# Side-chain swaps in a nanobody against an XRE family regulator

The target is an XRE family transcriptional regulator from Haliangium ochraceum, or possibly one domain of it, and the binder is a nanobody. Every structure and outcome here is a computational prediction, with nothing measured.

Target sequence: MSRELATTIGNAVRDGRKAFGLTQEQAAERLDICVDYYGRVERGIAIPSVSMLRRLAVAFGLDGNVLLGLSDADLDTSA

Starting nanobody: DVQLQASGGGSVQAGGSLRLSCVASQNISSIEVMGWYRQVPGSQRERVALILDDLTAYAGSVEGRFTISRDNAKNSIYLQMNNLKPEDSAVYYCRAFADGSYWGQGTQVTVSS

The two are predicted to dock like this:
Amino acid sequence: MSRELATTIGNAVRDGRKAFGLTQEQAAERLDICVDYYGRVERGIAIPSVSMLRRLAVAFGLDGNVLLGLSDADLDTSA
Amino acid sequence: DVQLQASGGGSVQAGGSLRLSCVASQNISSIEVMGWYRQVPGSQRERVALILDDLTAYAGSVEGRFTISRDNAKNSIYLQMNNLKPEDSAVYYCRAFADGSYWGQGTQVTVSS
């Protein structure tokens, strides 16, 4: 259920942070949130709100579909 | 609403260099993350390089060969591509992460062996 989604989000966020060479402390500071909370997001323990998810995506240049584990086929609604 | 204009593509032999440019319609100093993506026909766009203020991130396949840079005074980002290989051939797109995601039009890079 939500644990698999939380793990998918956490992995994408961790990869985004590591790609820039940031520590969890530096990433939490940039987002102005607690490092303990940030770490729980990366580990898939905390599920970020929709607002926080958007902030994470913008902060590290992450695609929404990558964060949610969706393929282009899942998102293509063009007729 | 951010409009992006990419340029600098072309044909080059393997081992050569190209520099791509992307000019934004608005001041980019407030845009934290921008980057370059590429796409080969029949495949998804793949991330090539991102820049977050003065921090950079690269795909493993281009690390050490490509350099992304940012010039806020010119409202531009660049991709210096050195030691080009045939597998680098693709349409390259610039992207900005602002209040949404914005893409430029593609510029073709063709590397012949």
């Amino acid at each position: 259920m939500s644990r698999e989604l939380a793990t998918t989000i956490g992995n994408a966020v961790r990869d985004g942070r590591k790609a820039f060479g940031l520590t969890q402390e530096q990433a939490a500071e940039r987002l102005d949130i607690c490092v303990d909370y940030y770490g729980r997001v990366e580990r898939g323990i905390a599920i970020p709100s929709v607002s926080m998810l958007r902030r994470l995506a913008v902060a590290f240049g992450l695609d929404g579909n990558v964060l949610l584990g969706l393929s282009d086929a899942d998102l293509d609604t063009s007729a | 609403d951010v409009q992006l204009q990419a340029s600098g593509g072309g044909s080059v032999q393997a081992g050569g260099s190209l520099r791509l440019s992307c000019v934004a319609s608005q001041n980019i100093s407030s845009i934290e993350v921008m980057g370059w993506y590429r796409q080969v026909p029949g495949s998804q766009r793949e991330r090539v390089a991102l820049i977050l203020d003065d921090l950079t991130a690269y795909a493993g396949s281009v690390e050490g060969r490509f350099t992304i840079s940012r010039d806020n005074a010119k409202n531009s980002i660049y991709l210096q591509m050195n030691n080009l290989k045939p597998e680098d051939s693709a349409v390259y797109y610039c992207r900005a992460f602002a209040d949404g995601s914005y893409w430029g039009q593609g510029t073709q890079v063709t590397v012949s062996s």

Residues are numbered straight along each chain, without an antibody numbering scheme.

In the starting model, the binder's CDR2 covers the target's helical A19, F20 and R30 and its loop residue L22. Binder L50, L52 and A57 gather around F20, L55 rests on L22, and D53 forms a salt bridge with R30. Nearby, V33 of CDR1 and F97 of CDR3 lie against the target's loop residue G61. Also in CDR3, R95 pairs with target D63, and D99 makes a backbone hydrogen bond with target R54. The framework's Q44 touches target D72.

Each trial alters the running best, initially this starting design, and is compared with it.

1. Does swapping L to F at position 55 make a better binder? No, it is predicted to make a far worse one. This CDR2 leucine rests on target L22, and with phenylalanine the binder has no dependable modelled pose. A rigid ring may fit poorly beside the target's loop, though there are no new contacts to confirm that.

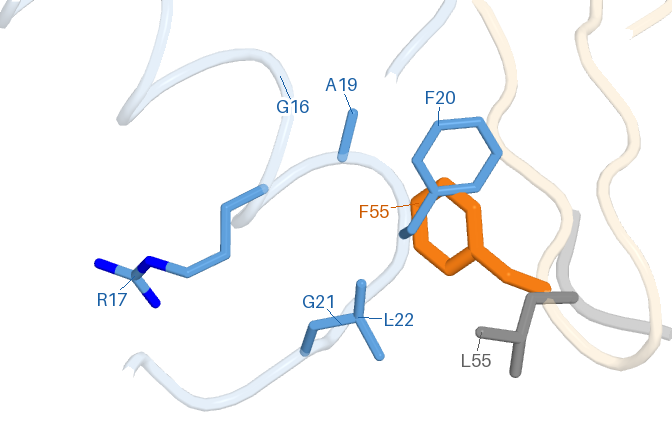
L to F at position 55, laid onto the earlier pose near target F20, G21 and L22, with the old side chain gray, the new one orange and target residues blue. Dashes in these pictures mark polar contacts in a single prediction; the discussion ignores those that don't recur across predictions.

2. What do F to V at position 97 and G to F at position 100 do together? They are predicted to impair binding. In CDR3, F97 lies on target G61, while G100 only grazes target R54. The variant cannot be placed reliably, so the cost could come from losing one ring, adding the other, or both.

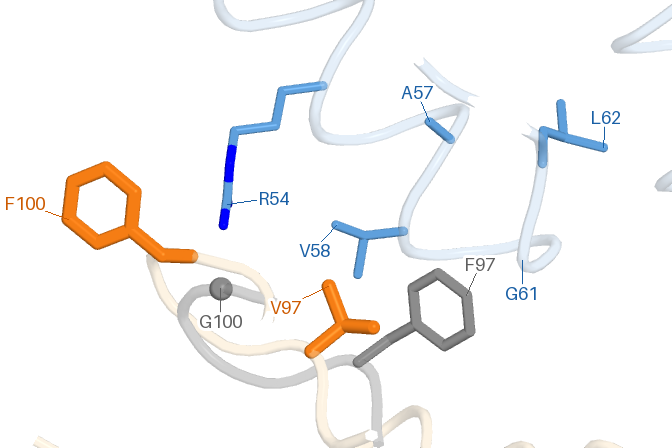
F to V at position 97 and G to F at position 100, near target R54, V58 and G61.

3. Is L to R at position 52 likely to make the binder stickier? No, predicted binding is about unchanged, so leucine stays. The leucine touches target F20 and R30. Arginine keeps the F20 contact and hydrogen-bonds to the backbone of target A59, but brings its positive charge close to R30. The new bond and the repulsion may roughly cancel.

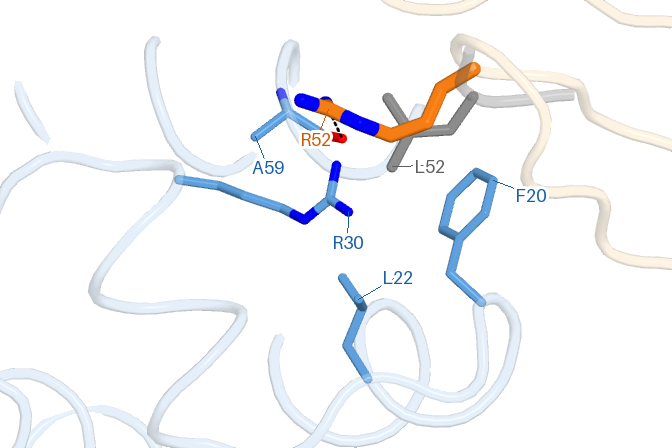
L to R at position 52, with target F20, R30 and A59.

4. Compared with the running best, does I to W at position 51 improve binding? No, predicted binding declines sharply. This CDR2 isoleucine hardly reaches target F20, and the tryptophan variant finds no convincing pose. Such a small contact cannot explain the drop. The residue probably faces into the nanobody, where extra bulk could disturb its neighbours at the interface.

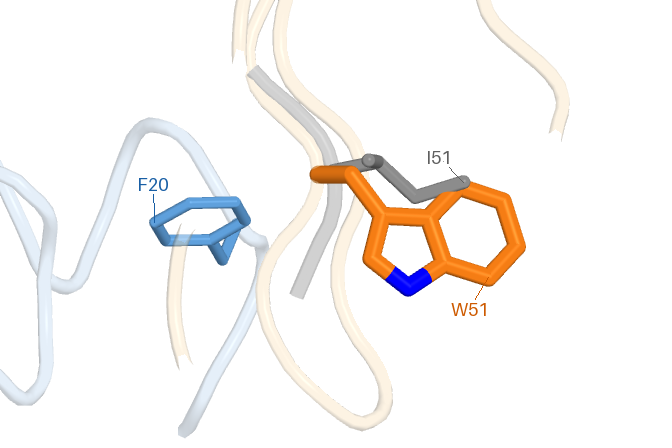
I to W at position 51, laid onto the earlier pose beside target F20.

5. Does L to Y at position 52 improve or worsen binding? It worsens it, according to the prediction. Leucine fits against target F20 and R30, whereas tyrosine leaves the binder's placement uncertain. Since the long, flexible arginine is tolerated here, the difficulty may be the ring's breadth and stiffness.

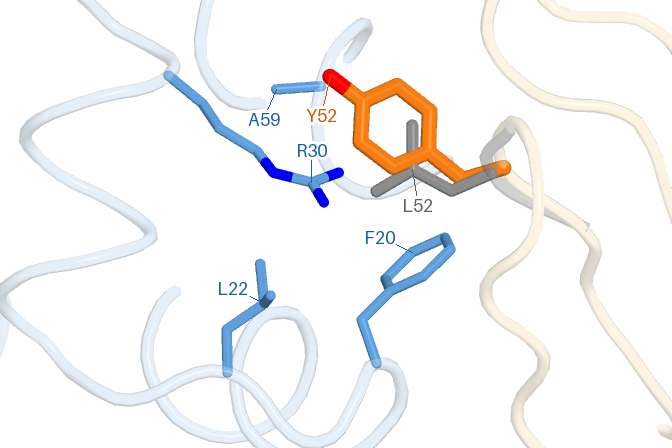
L to Y at position 52, with target F20, L22, R30 and A59.

6. Is the variant with L to R at position 55 a stronger binder or a weaker one? It is predicted to be stronger, and becomes the running best. Where leucine simply rests on target L22, arginine lies along both F20 and L22 and hydrogen-bonds to the backbone of F20 and G21. Carbonyls exposed at the end of a helix are good partners for arginine, and these bonds appear to outweigh the nearby like charge of target R30.

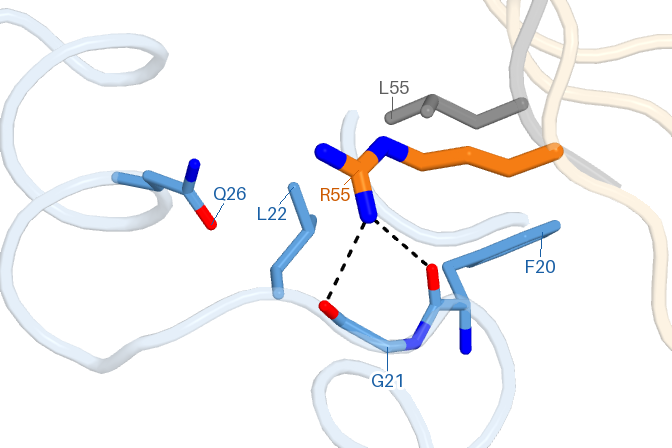
L to R at position 55, with target F20, G21, L22 and Q26.

7. Do F to K at position 97 and G to Y at position 100 make a better binder? No, the prediction is for a far worse one. In the running best, F97 covers target V58 and G61, and G100 just brushes target R54. No trustworthy pose emerges for the variant. A charged lysine seems ill suited to that nonpolar patch, but the tyrosine could also be responsible.

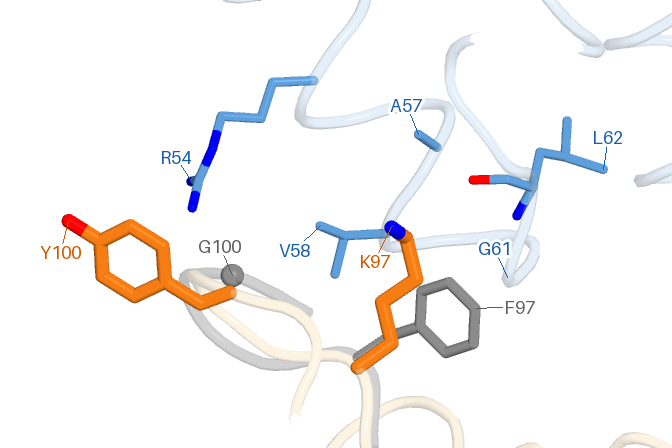
F to K at position 97 and G to Y at position 100, near target R54, V58 and G61.

8. What happens with R to L at position 55 and G to S at position 100? Predicted binding is impaired. Leucine still touches target F20 and L22 but cannot make the backbone hydrogen bonds. Serine, like glycine, scarcely meets target R54. The lost bonds are the likelier cause, in keeping with trial 6, although serine's effect is not isolated.

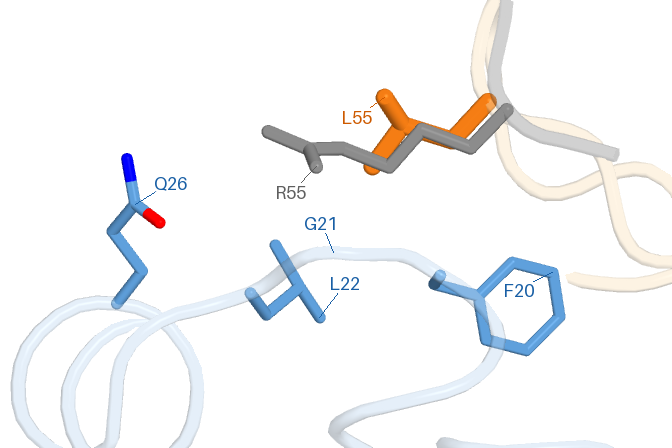
R to L at position 55, with target F20, G21 and L22.

9. Are I to S at position 31 and A to S at position 57 likely to make the binder stickier? Yes, it is predicted to be stickier, and both swaps enter the running best. In CDR1, I31 has no lasting target contact, while S31 lightly touches target R30. In CDR2, S57 sits on target A19 and F20 just as alanine does. Binder V33 also gains contact with F20, which suggests a closer fit, but neither serine can be credited alone.

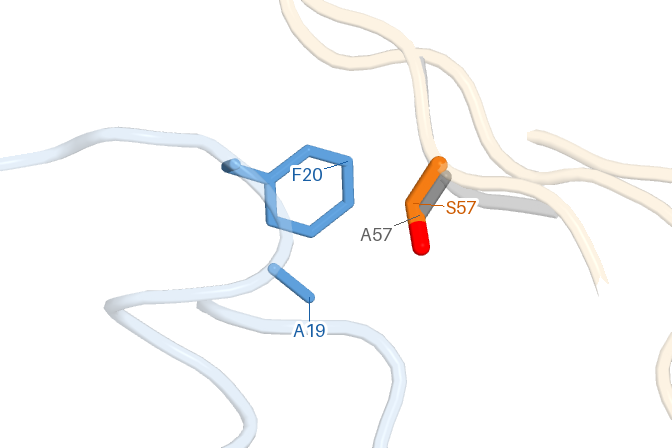
A to S at binder position 57, beside target A19 and F20.

10. Against the running best, does F to L at position 97 improve binding? No, modelled binding declines. Phenylalanine spans target V58 and G61, but leucine reaches only V58, and binder V33 loses its own contact with G61. Glycine has no side chain, so it leaves backbone exposed that a flat ring probably covers better than a branched chain can.

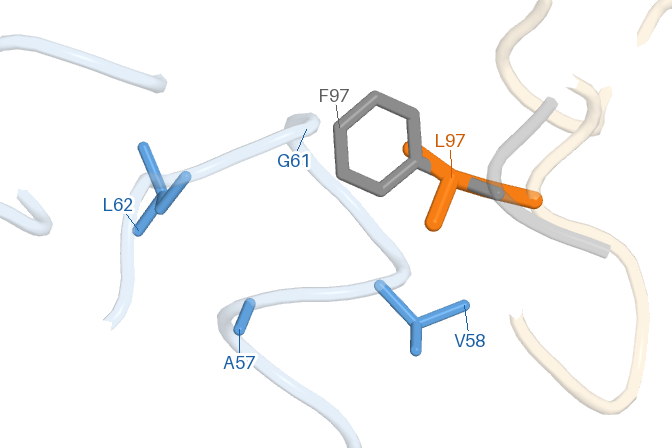
F to L at position 97, near target V58, G61 and L62.

11. Do R to V at position 55 and A to V at position 98 improve or worsen binding? They are predicted to worsen it greatly. V55 keeps only the contact with target F20, giving up L22 and the backbone hydrogen bonds, and binder S57 slips off F20. Position 98 in CDR3 has no steady target contact with either side chain. The losses point toward position 55, though an indirect effect of V98 remains possible.

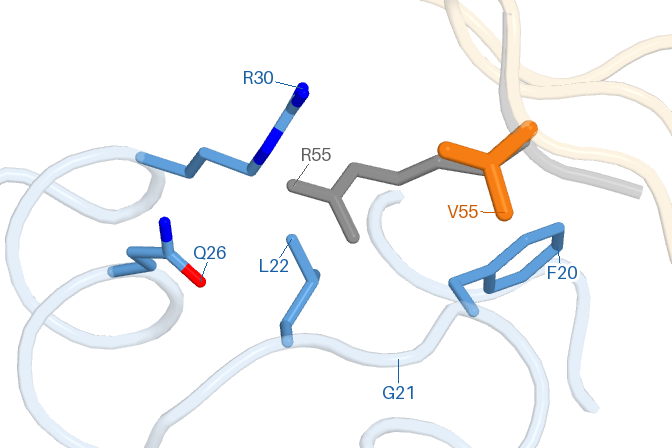
R to V at position 55, with target F20, G21, L22 and R30.

12. Is the variant with D to Q at position 53 stronger or weaker? Neither: it is predicted to bind about equally, and aspartate stays. The salt bridge to target R30 disappears, and glutamine finds no regular partner. However, binder S31 gains a backbone hydrogen bond with R30, binder Y37 bonds to target D63, and binder R55 is no longer close to R30's charge. These shifts may make up for the bridge.

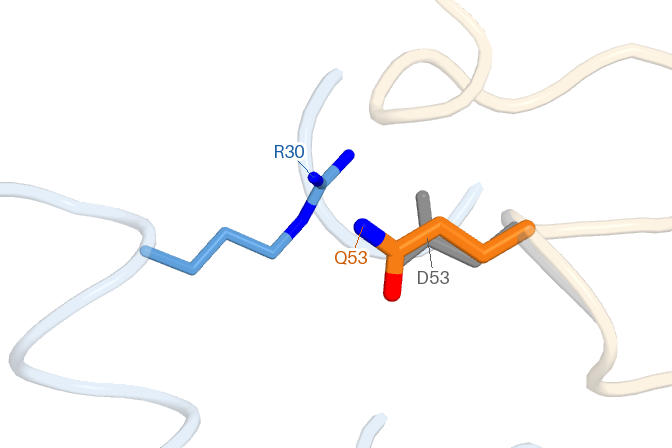
D to Q at position 53, beside target R30.

13. Do V to Q at position 33 and R to L at position 55 make a better binder? No, they are expected to make a much worse one. V33 nestles against target F20, F60 and G61, and R55 bonds to the target's backbone. With both replaced, the model settles on no reliable pose. Leucine at 55 allows a pose in earlier designs, so a polar glutamine in this greasy spot may add to the damage, though it is not tested alone.

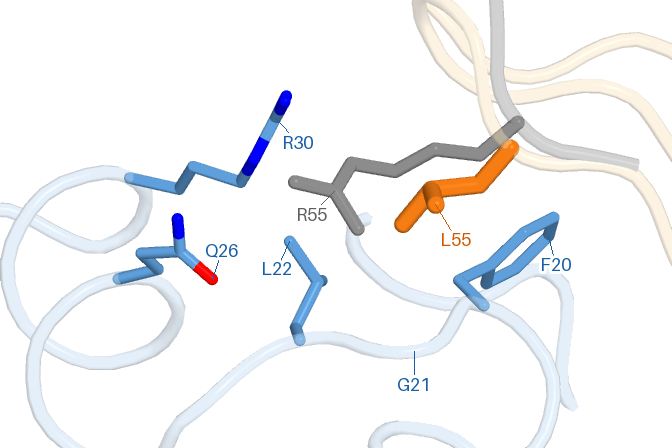
R to L at position 55, laid onto the earlier pose near target F20, G21 and L22.

14. What does E to N at position 32 do to binding? It enhances predicted binding, and this variant becomes the running best. Neither side chain at this CDR1 position keeps contact with the target. The one new interaction lies elsewhere, a hydrogen bond from binder Q44 to target D72. Removing a negative charge or subtly reshaping the loop might help, but contacts at the swap itself do not explain the gain.

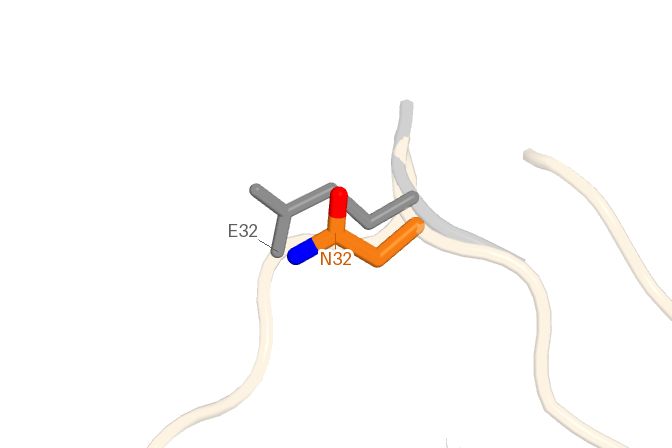
E to N at position 32, with no target residue close enough to be drawn.

15. Is F to A at position 97 likely to make the binder stickier? No, it is predicted to be far less sticky. Alanine hardly reaches target V58 and G61, both of which the ring covers. Binder R95 picks up a hydrogen bond to the backbone of G61, but that apparently cannot replace the lost nonpolar surface.

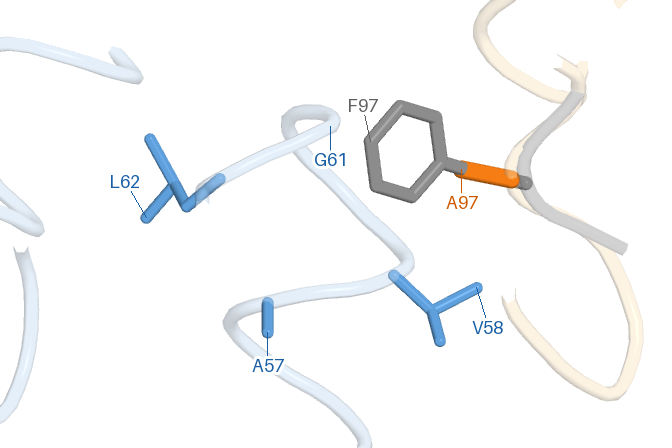
F to A at position 97, near target V58, G61 and L62.

16. Compared with the running best, do D to L at position 53 and F to L at position 97 improve binding? No, computed binding falls steeply. L53 gives up the salt bridge to target R30 and touches nothing steadily, while L97 keeps target G61 but loses V58. Binder V33 also leaves G61, and Q44 no longer rests on target D72, although S31 gains a backbone hydrogen bond with R30. Leucine at 97 is unfavorable alone in trial 10, and the swap at 53 may compound that.

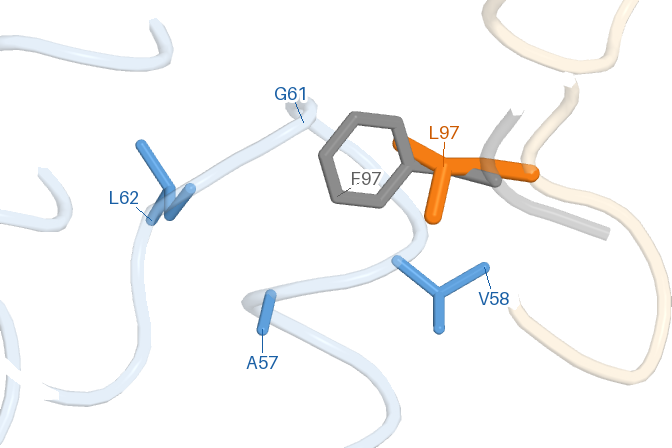
F to L at position 97, with target V58, G61 and L62.

17. Do S to Y at position 31 and F to Y at position 97 improve or worsen binding? They worsen it greatly in the prediction. Y31, like serine, only skims target R30. Y97 still covers target V58 and G61 and adds a hydrogen bond to the G61 backbone, while binder Q44 loses its bond to target D72. These modest changes do not account for so large a drop, and either tyrosine could be behind it.

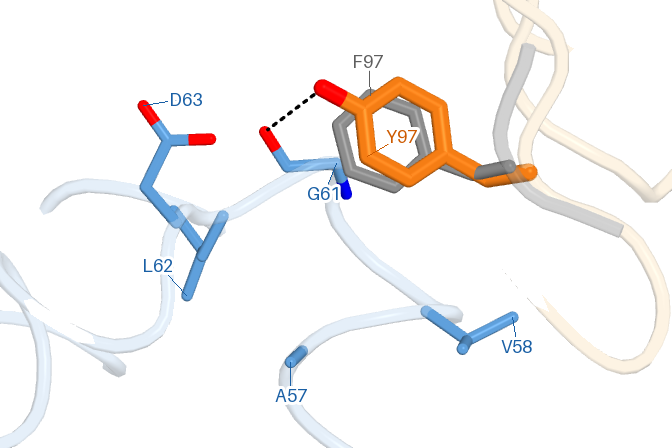
F to Y at position 97, with target V58, G61 and D63.

The best design overall comes from trial 14. It carries I to S at position 31, E to N at position 32, L to R at position 55 and A to S at position 57. It is predicted to bind far better than the starting design, with moderate confidence in the modelled interface.

Final nanobody: DVQLQASGGGSVQAGGSLRLSCVASQNISSSNVMGWYRQVPGSQRERVALILDDRTSYAGSVEGRFTISRDNAKNSIYLQMNNLKPEDSAVYYCRAFADGSYWGQGTQVTVSS

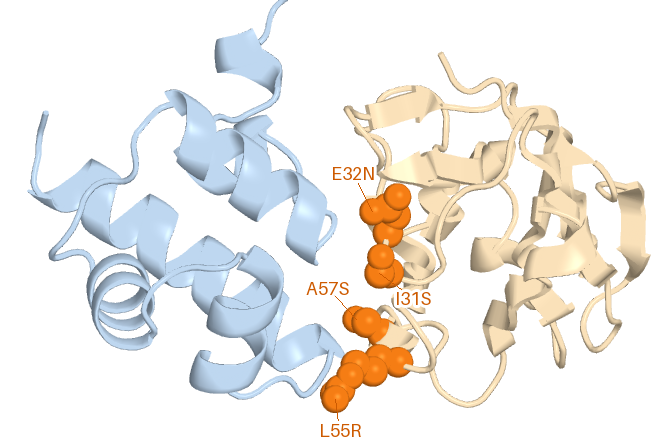
The whole final complex, with the target pale blue, the binder pale orange and the side chains that differ from the start as orange spheres.

What does this target want from a binder? The predictions favor nonpolar cover over two neighbouring patches. Binder L50, L52 and the small S57 surround target F20, binder F97 lies across target V58 and G61, and binder V33 links the two areas. At position 55 they favor arginine, which can both lie along the target's surface and bond to the backbone of F20 and G21.

Polar contacts complete the modelled interface: binder R95 with target D63, Q44 with target D72, D99 with target R54, and D53 with target R30. Only the last is tested directly, and glutamine can stand in there, as arginine can at 52. In CDR1, the favored design has small polar residues at 31 and 32, though they make little direct contact.

The predictions argue against shrinking F97, replacing R55 with a nonpolar residue, or putting large rings at 51, 52 or 55. Rings at 31 or 100, glutamine at 33, leucine at 53, valine at 98, and lysine or tyrosine at 97 also appear in disfavored variants, but only alongside another swap, so those warnings are less certain.